Scientist: What is the target, and where does the binder sit?

Colleague: It is an ArsR-type helix-turn-helix protein from Actinomycetes. The site spans helices, strands and loops, and is rich in arginine, serine and threonine. All structures and outcomes here are computed predictions, with no measurement behind them.

Scientist: The target sequence is: MSGYAVHMASRTSTELVHPDVADLDFATVLAALGDPVRLAIVARLADADPAVGLACTTFALPVSKSTQSGHFRTLREAGIIRQRDEGTRRYNSLRRTDLDARFPGLLTLAIPQGRKVIENWCER

The starting design, an 83-residue minibinder, is: MLLEELLEIVKKYGPDRKKLIEALKELKKALGLELIEEDIDEDEGYLDVFFEYEGEEWALEARIVNVNGEPKLMASIYDWDDQ

Folding the sequences together gives this model.
Amino acid sequence: MSGYAVHMASRTSTELVHPDVADLDFATVLAALGDPVRLAIVARLADADPAVGLACTTFALPVSKSTQSGHFRTLREAGIIRQRDEGTRRYNSLRRTDLDARFPGLLTLAIPQGRKVIENWCER
Amino acid sequence: MLLEELLEIVKKYGPDRKKLIEALKELKKALGLELIEEDIDEDEGYLDVFFEYEGEEWALEARIVNVNGEPKLMASIYDWDDQ
């Protein structure tokens, strides 16, 4: 397989649409963060290497695939995460620099709350 | 090839939210027992299906977005289990 790409993924991958930094809306971002699963996603991404991001399967979320996909779509469209498709994999990264520039202090408050959600899942 | 066929099914209906249910019906017929899960919302303009292919779980995600005031269909297939 080395040297071969998945032909279908290469031809059919399209760039996902993300809002420009100037278009980020505070109410939209707050609504997107108003969910424990989405807060947990943000917290996990905050600990990842932003140059690499995290693949969807790395998130051990206690929800169905369709629910997980919906959460990522909400975060992407709010401008909280950036998604990129490379070959057959989709990677997610936190738009920390953009959010810190537009809404200083927001992630400082949100990330610890998401970590608490993750801790509650692991205690089970 | 099945992955190209699935994307062609979605693209055939174009960026028309009212036809997402018809696209889903065709996708379900093409996938048969390989279909794991689906999610559709005509009002939000998306259609997602999750399916088994070559021993891995995959996702097809389609979304109708406005680009410069025109509706566009954006669709992709990616390996959900890509480990």
């Amino acid at each position: 397989m080395s040297g071969y790409a998945v032909h279908m993924a290469s031809r059919t991958s399209t760039e996902l649409v993300h809002p420009d930094v100037a278009d980020l809306d505070f109410a939209t971002v707050l609504a997107a963060l108003g969910d424990p699963v989405r807060l947990a996603i943000v917290a996990r991404l905050a600990d990842a290497d932003p140059a690499v991001g995290l693949a969807c399967t790395t998130f051990a979320l206690p929800v169905s695939k369709s629910t997980q996909s919906g959460h990522f779509r909400t975060l992407r469209e709010a401008g909280i995460i950036r998604q990129r498709d490379e070959g057959t994999r989709r990677y997610n990264s936190l738009r920390r620099t953009d959010l810190d520039a537009r809404f200083p202090g927001l992630l400082t408050l949100a990330i610890p709350q998401g970590r608490k959600v993750i801790e509650n899942w692991c205690e089970r | 090839m099945l992955l190209e066929e699935l994307l062609e099914i979605v693209k055939k209906y174009g960026p028309d939210r009212k036809k997402l249910i018809e696209a889903l019906k065709e996708l379900k017929k093409a996938l048969g027992l390989e279909l794991i899960e689906e999610d559709i919302d005509e009002d939000e303009g998306y259609l997602d299906v999750f399916f088994e292919y070559e021993g891995e779980e995959w996702a097809l995600e389609a979304r109708i977005v406005n680009v410069n005031g025109e509706p566009k269909l954006m669709a992709s297939i990616y390996d959900w289990d890509d480990q």

Round 1 makes two replacements in the binder, W58->Y and D82->H. Strand residue W58 rests on target T88, and loop residue D82 forms a salt bridge with target R89. What happens?

Colleague: A large predicted gain, making this the baseline. Y58 and H82 keep those neighbours, without the salt bridge. The binder also shifts: its M74 meets target L16 and V17, and its A75 pairs backbones with target T14. That added contact may explain the gain, but neither replacement can be credited alone.

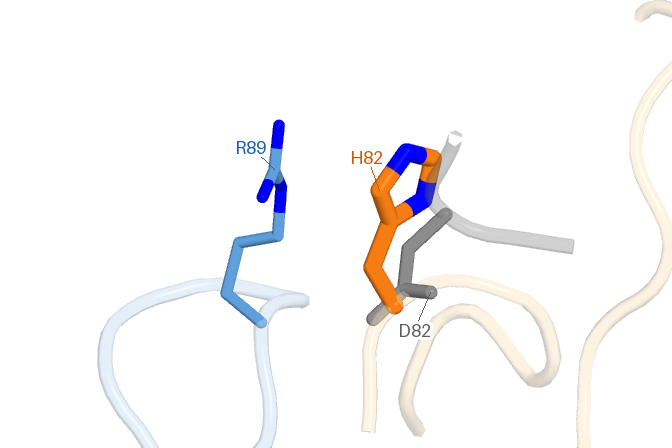
D82->H near target R89, with the old binder laid onto the new pose; old side chains are gray, new ones orange and target residues blue. Dashes in these pictures mark polar contacts in a single prediction; the text follows the consensus of the predictions, so the two can differ.

Scientist: Round 2 tries K11->Q and N68->T. K11, in the binder's first helix, lies against target T14, while loop residue N68 has no consistent partner.

Colleague: It ranks lower. Q11 only grazes T14, T68 stays unengaged, and binder M74 leaves target L16. Thinner packing along that target loop is a plausible cause.

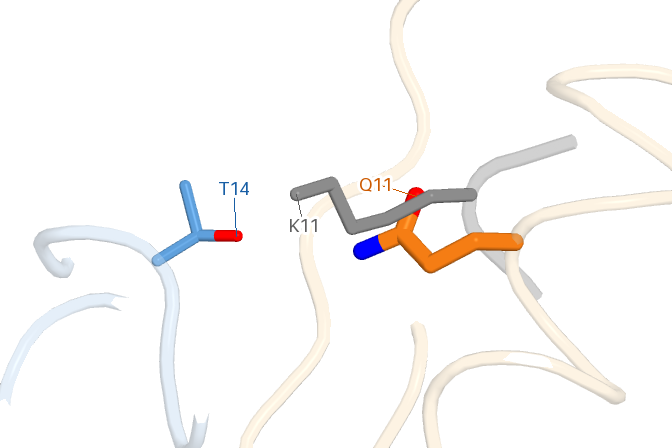
K11->Q beside target T14.

Scientist: Round 3 has Y78->D and H82->W. Binder Y78, on the fourth strand, leans on target R90, and H82 on target R89.

Colleague: This design is far less likely to bind, by the model. It has no reliable placement, so contacts cannot explain the result. Aspartate could attract arginine but lacks tyrosine's broad face; the bulky tryptophan may also contribute.

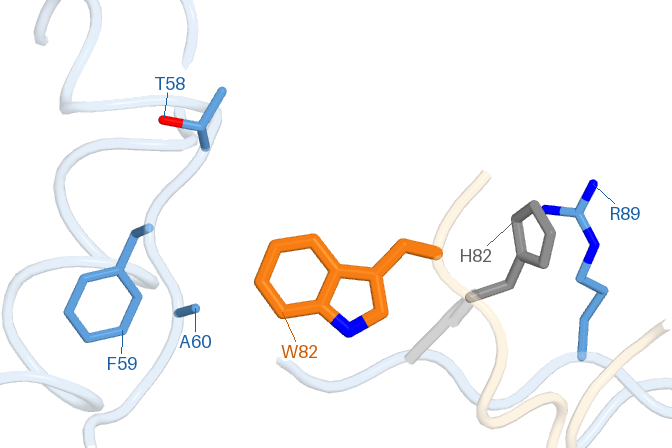
H82->W, with the variant laid onto the earlier design's pose, beside target T58, F59, A60 and R89.

Scientist: Round 4 pairs D39->K with H82->D. D39, on the binder's first strand, touches target S66, and H82 touches target R89.

Colleague: The modelled interaction gets stronger, and both replacements enter the baseline. K39 still touches S66, while D82 restores the salt bridge to R89. That pairing may help, though the lysine's share is unknown.

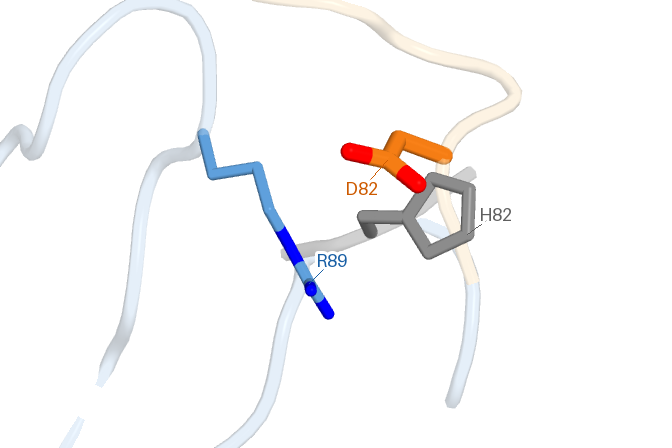
H82->D beside target R89.

Scientist: In round 5 we have E37->D and Y46->L. Binder E37 hydrogen-bonds to the side chain and backbone of target S66, and Y46, on the second strand, lies against target R73.

Colleague: A large predicted loss. D37 keeps only the side-chain bond, and binder K39 loses S66. L46 still meets R73, but without a ring to lay against the arginine. Either the shorter acid or the missing ring could be responsible.

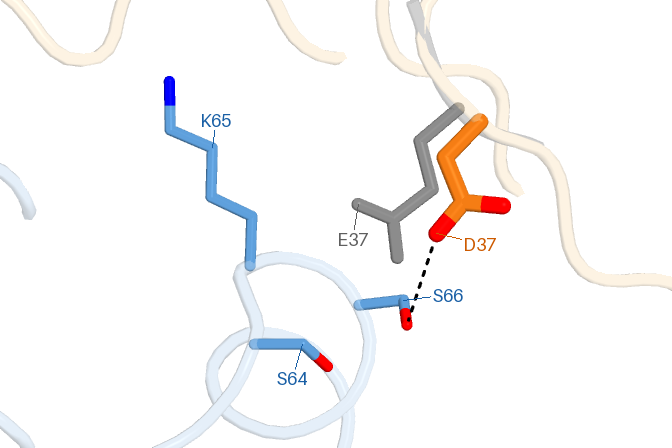
E37->D near target S64, K65 and S66.

Scientist: What about round 6, E37->H and E57->W? E37 holds target S66, and E57, on the binder's third strand, forms a salt bridge with target K65.

Colleague: It is predicted to bind worse. H37 hardly reaches S66, W57 finds no lasting partner, and binder F50 comes off K65. Removing two acids near that lysine probably sacrifices both charge attraction and hydrogen bonding.

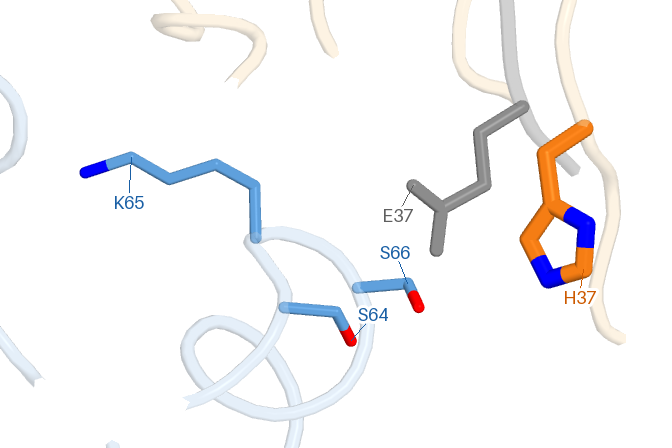
E37->H near target S64, K65 and S66.

Scientist: Round 7 brings E37->W and W80->Q. E37 has its bonds to target S66, and binder loop residue W80 covers target T57, K65 and Q68.

Colleague: The modelled interaction gets weaker. W37 touches S66 without hydrogen bonding, and Q80 retains only K65. New salt bridges, from binder E61 to target R76 and binder D81 to target K65, apparently cannot make up for the lost bonds and coverage.

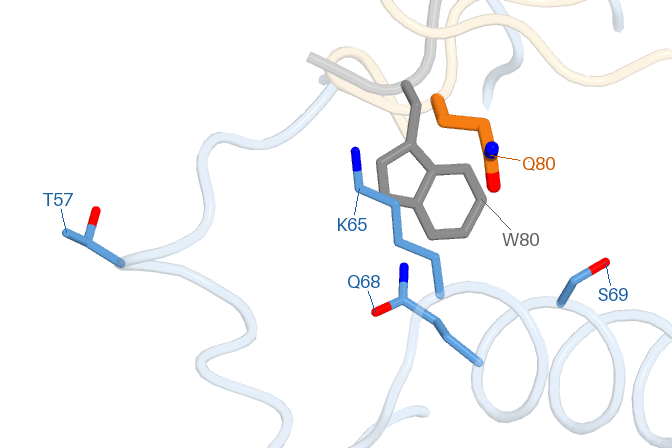
W80->Q among target T57, K65, Q68 and S69.

Scientist: Round 8 is L7->M with S76->V. Binder helix residue L7 sits against target T12 and S13. S76, on the fourth strand, hydrogen-bonds to target S13, D85 and R90.

Colleague: It ranks far lower, and the model cannot place it with confidence. Valine has no hydroxyl to serve those polar partners, which is a likely cost, although the methionine's effect cannot be separated.

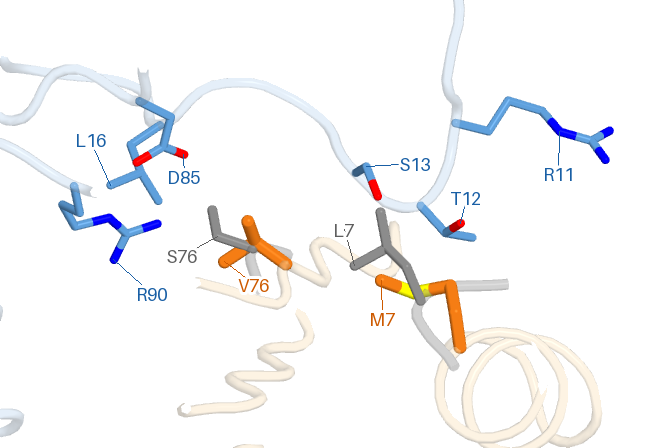
S76->V and L7->M with target R11, T12, S13, L16, D85 and R90.

Scientist: Round 9 combines L7->R and D48->E. L7 contacts target T12 and S13, while D48, on the binder's second strand, hydrogen-bonds to target S69 and pairs with target R73.

Colleague: The design is predicted to bind much worse. R7 only brushes T12. E48 keeps S69 but loses the R73 salt bridge, and binder E61 loses its bond to S69. The longer acid may fit poorly, and arginine seems a poor substitute for leucine's compact, nonpolar surface.

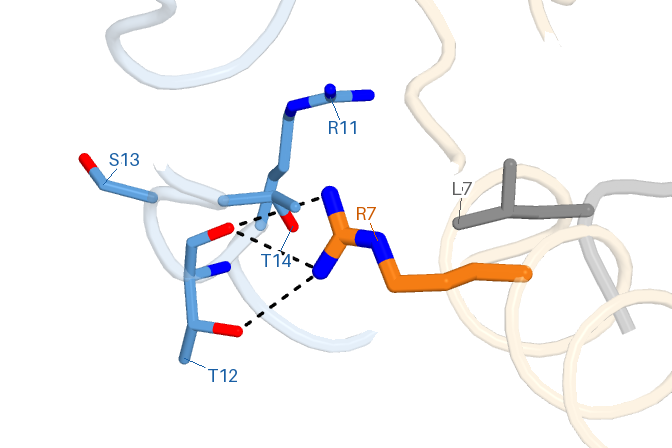
L7->R near target R11, T12, S13 and T14.

Scientist: Round 10 makes E4->A and Y78->N. E4, in the binder's helix, touches target R11 and T12, and Y78 rests on target C56 and R90.

Colleague: The predicted loss is large. A4 keeps only R11. N78 leaves C56 but still touches R90, and adds hydrogen bonds to target D85 and the T88 backbone, while binder S76 loses D85. Those new bonds may not repay the missing ring, or the loss of an acid near R11.

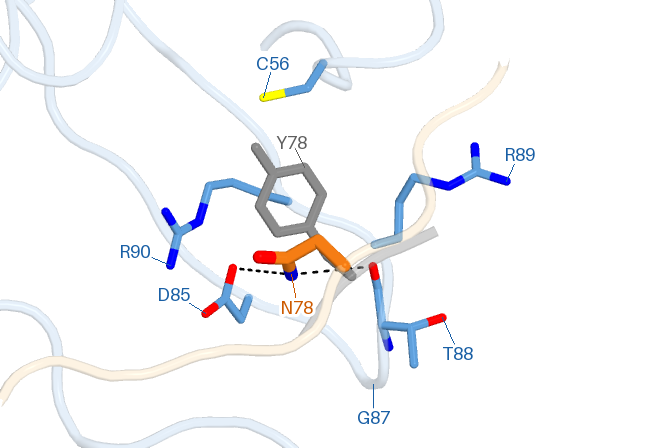
Y78->N among target C56, D85, G87, T88, R89 and R90.

Scientist: Round 11 tries I40->V and D82->Y. I40, on the binder's first strand, has no regular target contact, and D82 has its salt bridge to target R89.

Colleague: This one is more likely to bind, by the model, and becomes the baseline. Y82 gives up the salt bridge but lies against R89 and pairs backbones with target R90, which binder Q83 now touches too. Better seating of the binder's tail is the likely reason, though V40, still without a partner, could act indirectly.

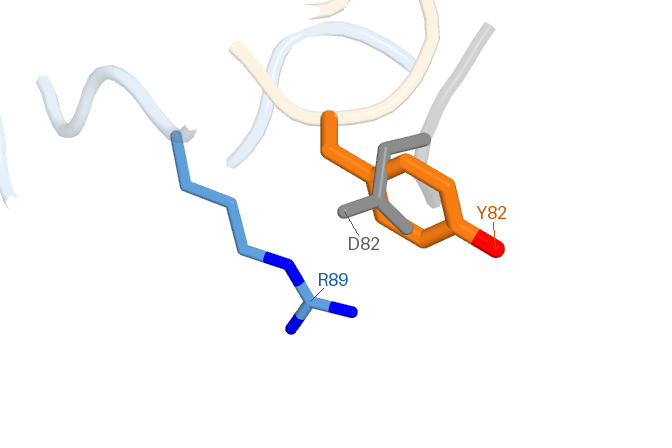
D82->Y beside target R89.

Scientist: Round 12 has V65->Y and D79->A. V65, on the binder's third strand, just grazes target E77, and D79, on the fourth, pairs backbones with target T88.

Colleague: The modelled interaction gets much weaker. Binder Y65 reaches target V17 and hydrogen-bonds to target R76 and E77, and A79 keeps the backbone bond. However, binder Y82 loses target R89, and binder S76 loses target D85. The added bulk may unseat other contacts, or the acid may matter near R89.

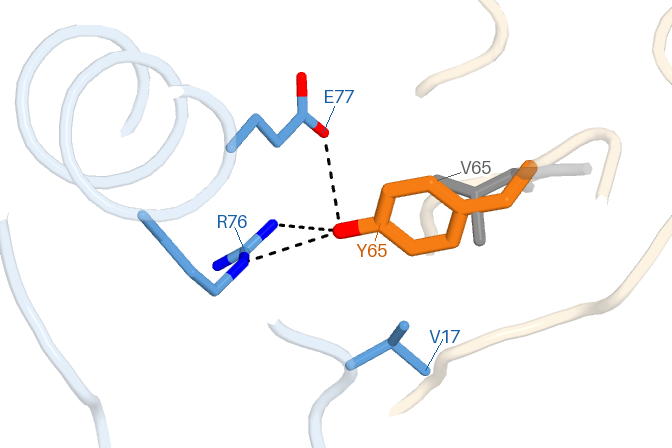
V65->Y near target V17, R76 and E77.

Scientist: Round 13 pairs E37->D with Y46->R. Binder E37 touches target K65 and bonds to target S66, and Y46 lies against target R73.

Colleague: It ranks far lower. The binder shifts, with D37 hydrogen-bonding across target S64, K65 and S66, and R46 bonding to the S66 backbone. But R46 brings positive charge close to R73, and binder D48 loses its salt bridge there. Binder L7 and M74 also leave target T12 and L16. Repulsion is plausible, although round 5 shares the aspartate and the missing ring, so either could underlie both losses.

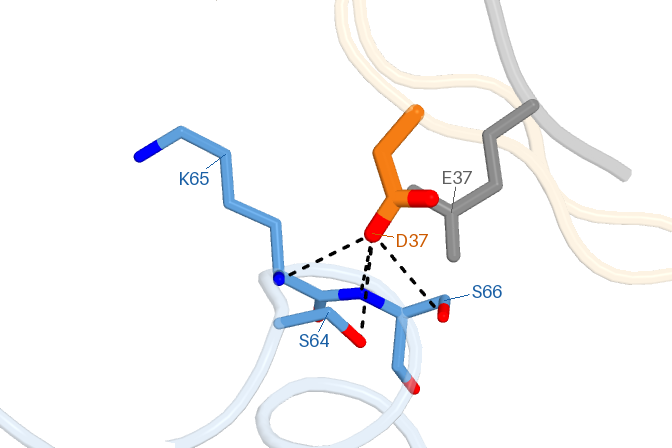
E37->D beside target S64, K65 and S66.

Scientist: Round 14 is M74->Y and Y82->D. M74, on the binder's fourth strand, nestles against target L16 and V17. Y82 touches target R89 and pairs backbones with target R90.

Colleague: The result is a predicted loss. Y74 trades L16 for target E15, and binder I77 loses its backbone bond to target T12. D82 makes only a backbone-mediated bond to R89, with no salt bridge this time. A rigid ring may suit the nonpolar patch less than flexible methionine, and the tail also looks less well seated.

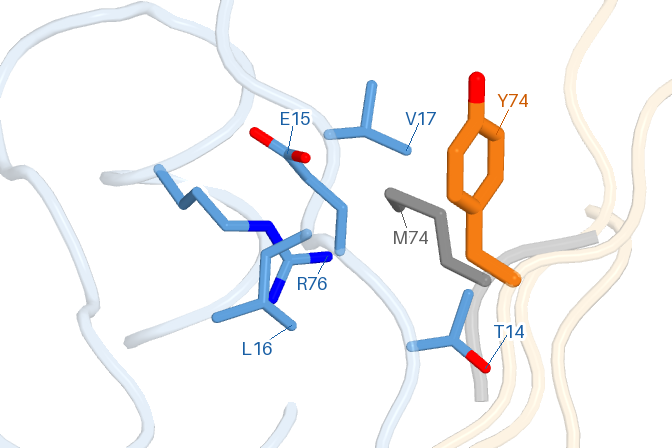
M74->Y with target T14, E15, L16, V17 and R76.

Scientist: Round 15 brings M74->E and Y82->N. Again, M74 starts on target L16 and V17, and Y82 on target R89 and R90.

Colleague: It is much less likely to bind, by the model. E74 keeps both neighbours, bonds to the V17 backbone and forms a salt bridge with target R76, but sits near the like charge of target E77. N82 scarcely meets either arginine. Charge against a nonpolar patch and a loosened tail could both be costly.

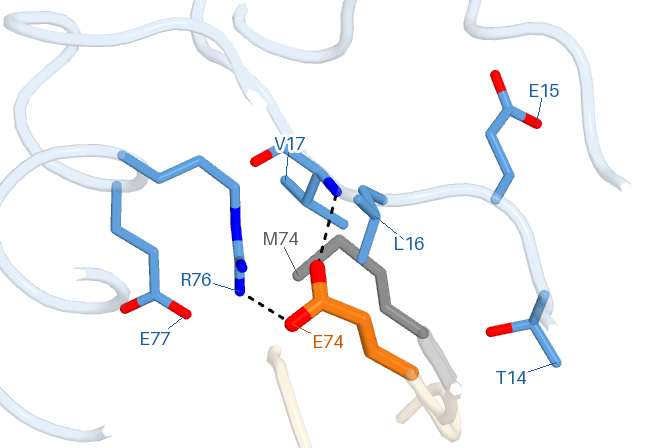
M74->E with target T14, E15, L16, V17, R76 and E77.

Scientist: Round 16 makes L7->Y and Y78->E. Binder L7 touches target T12, and Y78 rests on target R90.

Colleague: A large predicted loss, with no dependable pose to inspect. All three designs that swap Y78 for a polar or acidic side chain rank far lower, suggesting its ring matters. But so do all three that replace L7, and neither position changes alone.

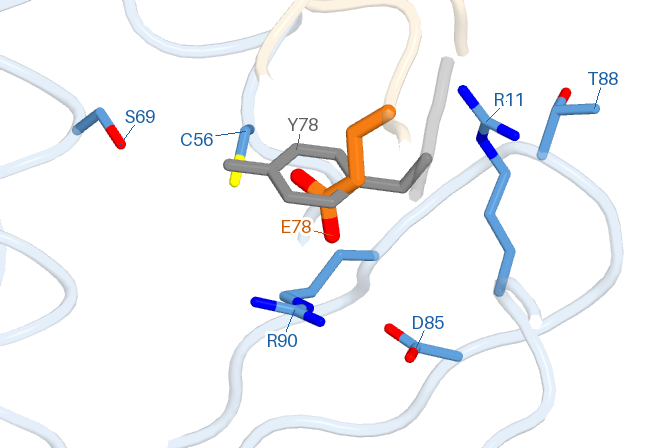
Y78->E with target R11, C56, S69, D85, T88 and R90.

Scientist: Which design is best overall?

Colleague: The round 11 baseline, carrying D39->K, I40->V, W58->Y and D82->Y. It is predicted to bind far better than the start, with a confidently modelled interface.

Its sequence is: MLLEELLEIVKKYGPDRKKLIEALKELKKALGLELIEEKVDEDEGYLDVFFEYEGEEYALEARIVNVNGEPKLMASIYDWDYQ

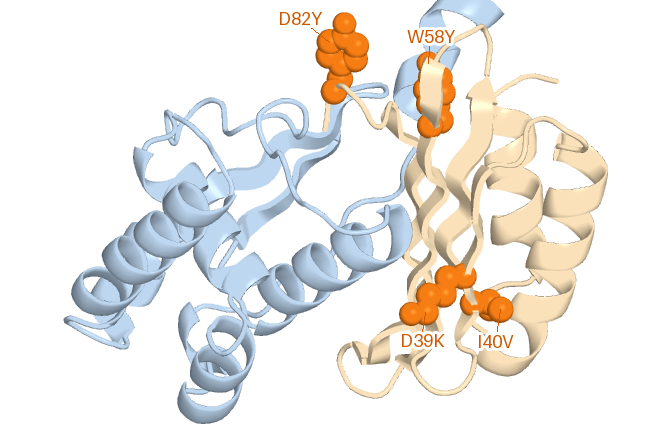
The whole final complex, with the target pale blue, the binder pale orange and side chains that differ from the start as orange spheres.

Scientist: So what does this target want from a binder?

Colleague: The predictions favor a fourth strand whose backbone pairs with the target, through binder A75, I77 and D79 to target T14, T12 and T88. They favor aromatic faces against its arginines: binder Y46 on R73, Y78 on R90 and Y82 on R89. Binder Y58 and W80 add cover over target T88, K65 and Q68.

Acids of suitable reach supply the polar contacts, with binder E37 at target S66, D48 at R73, E57 at K65 and E61 at S69 and R90. Binder S76 offers a small hydroxyl to target D85 and R90, while nonpolar L7 and M74 suit target T12, L16 and V17.

Since replacements come in pairs, these preferences are inferences. The predictions argue against trading those rings for polar side chains, adding positive charge at binder position 46, or putting charge or a ring at position 74, even when the change brings new hydrogen bonds or contacts.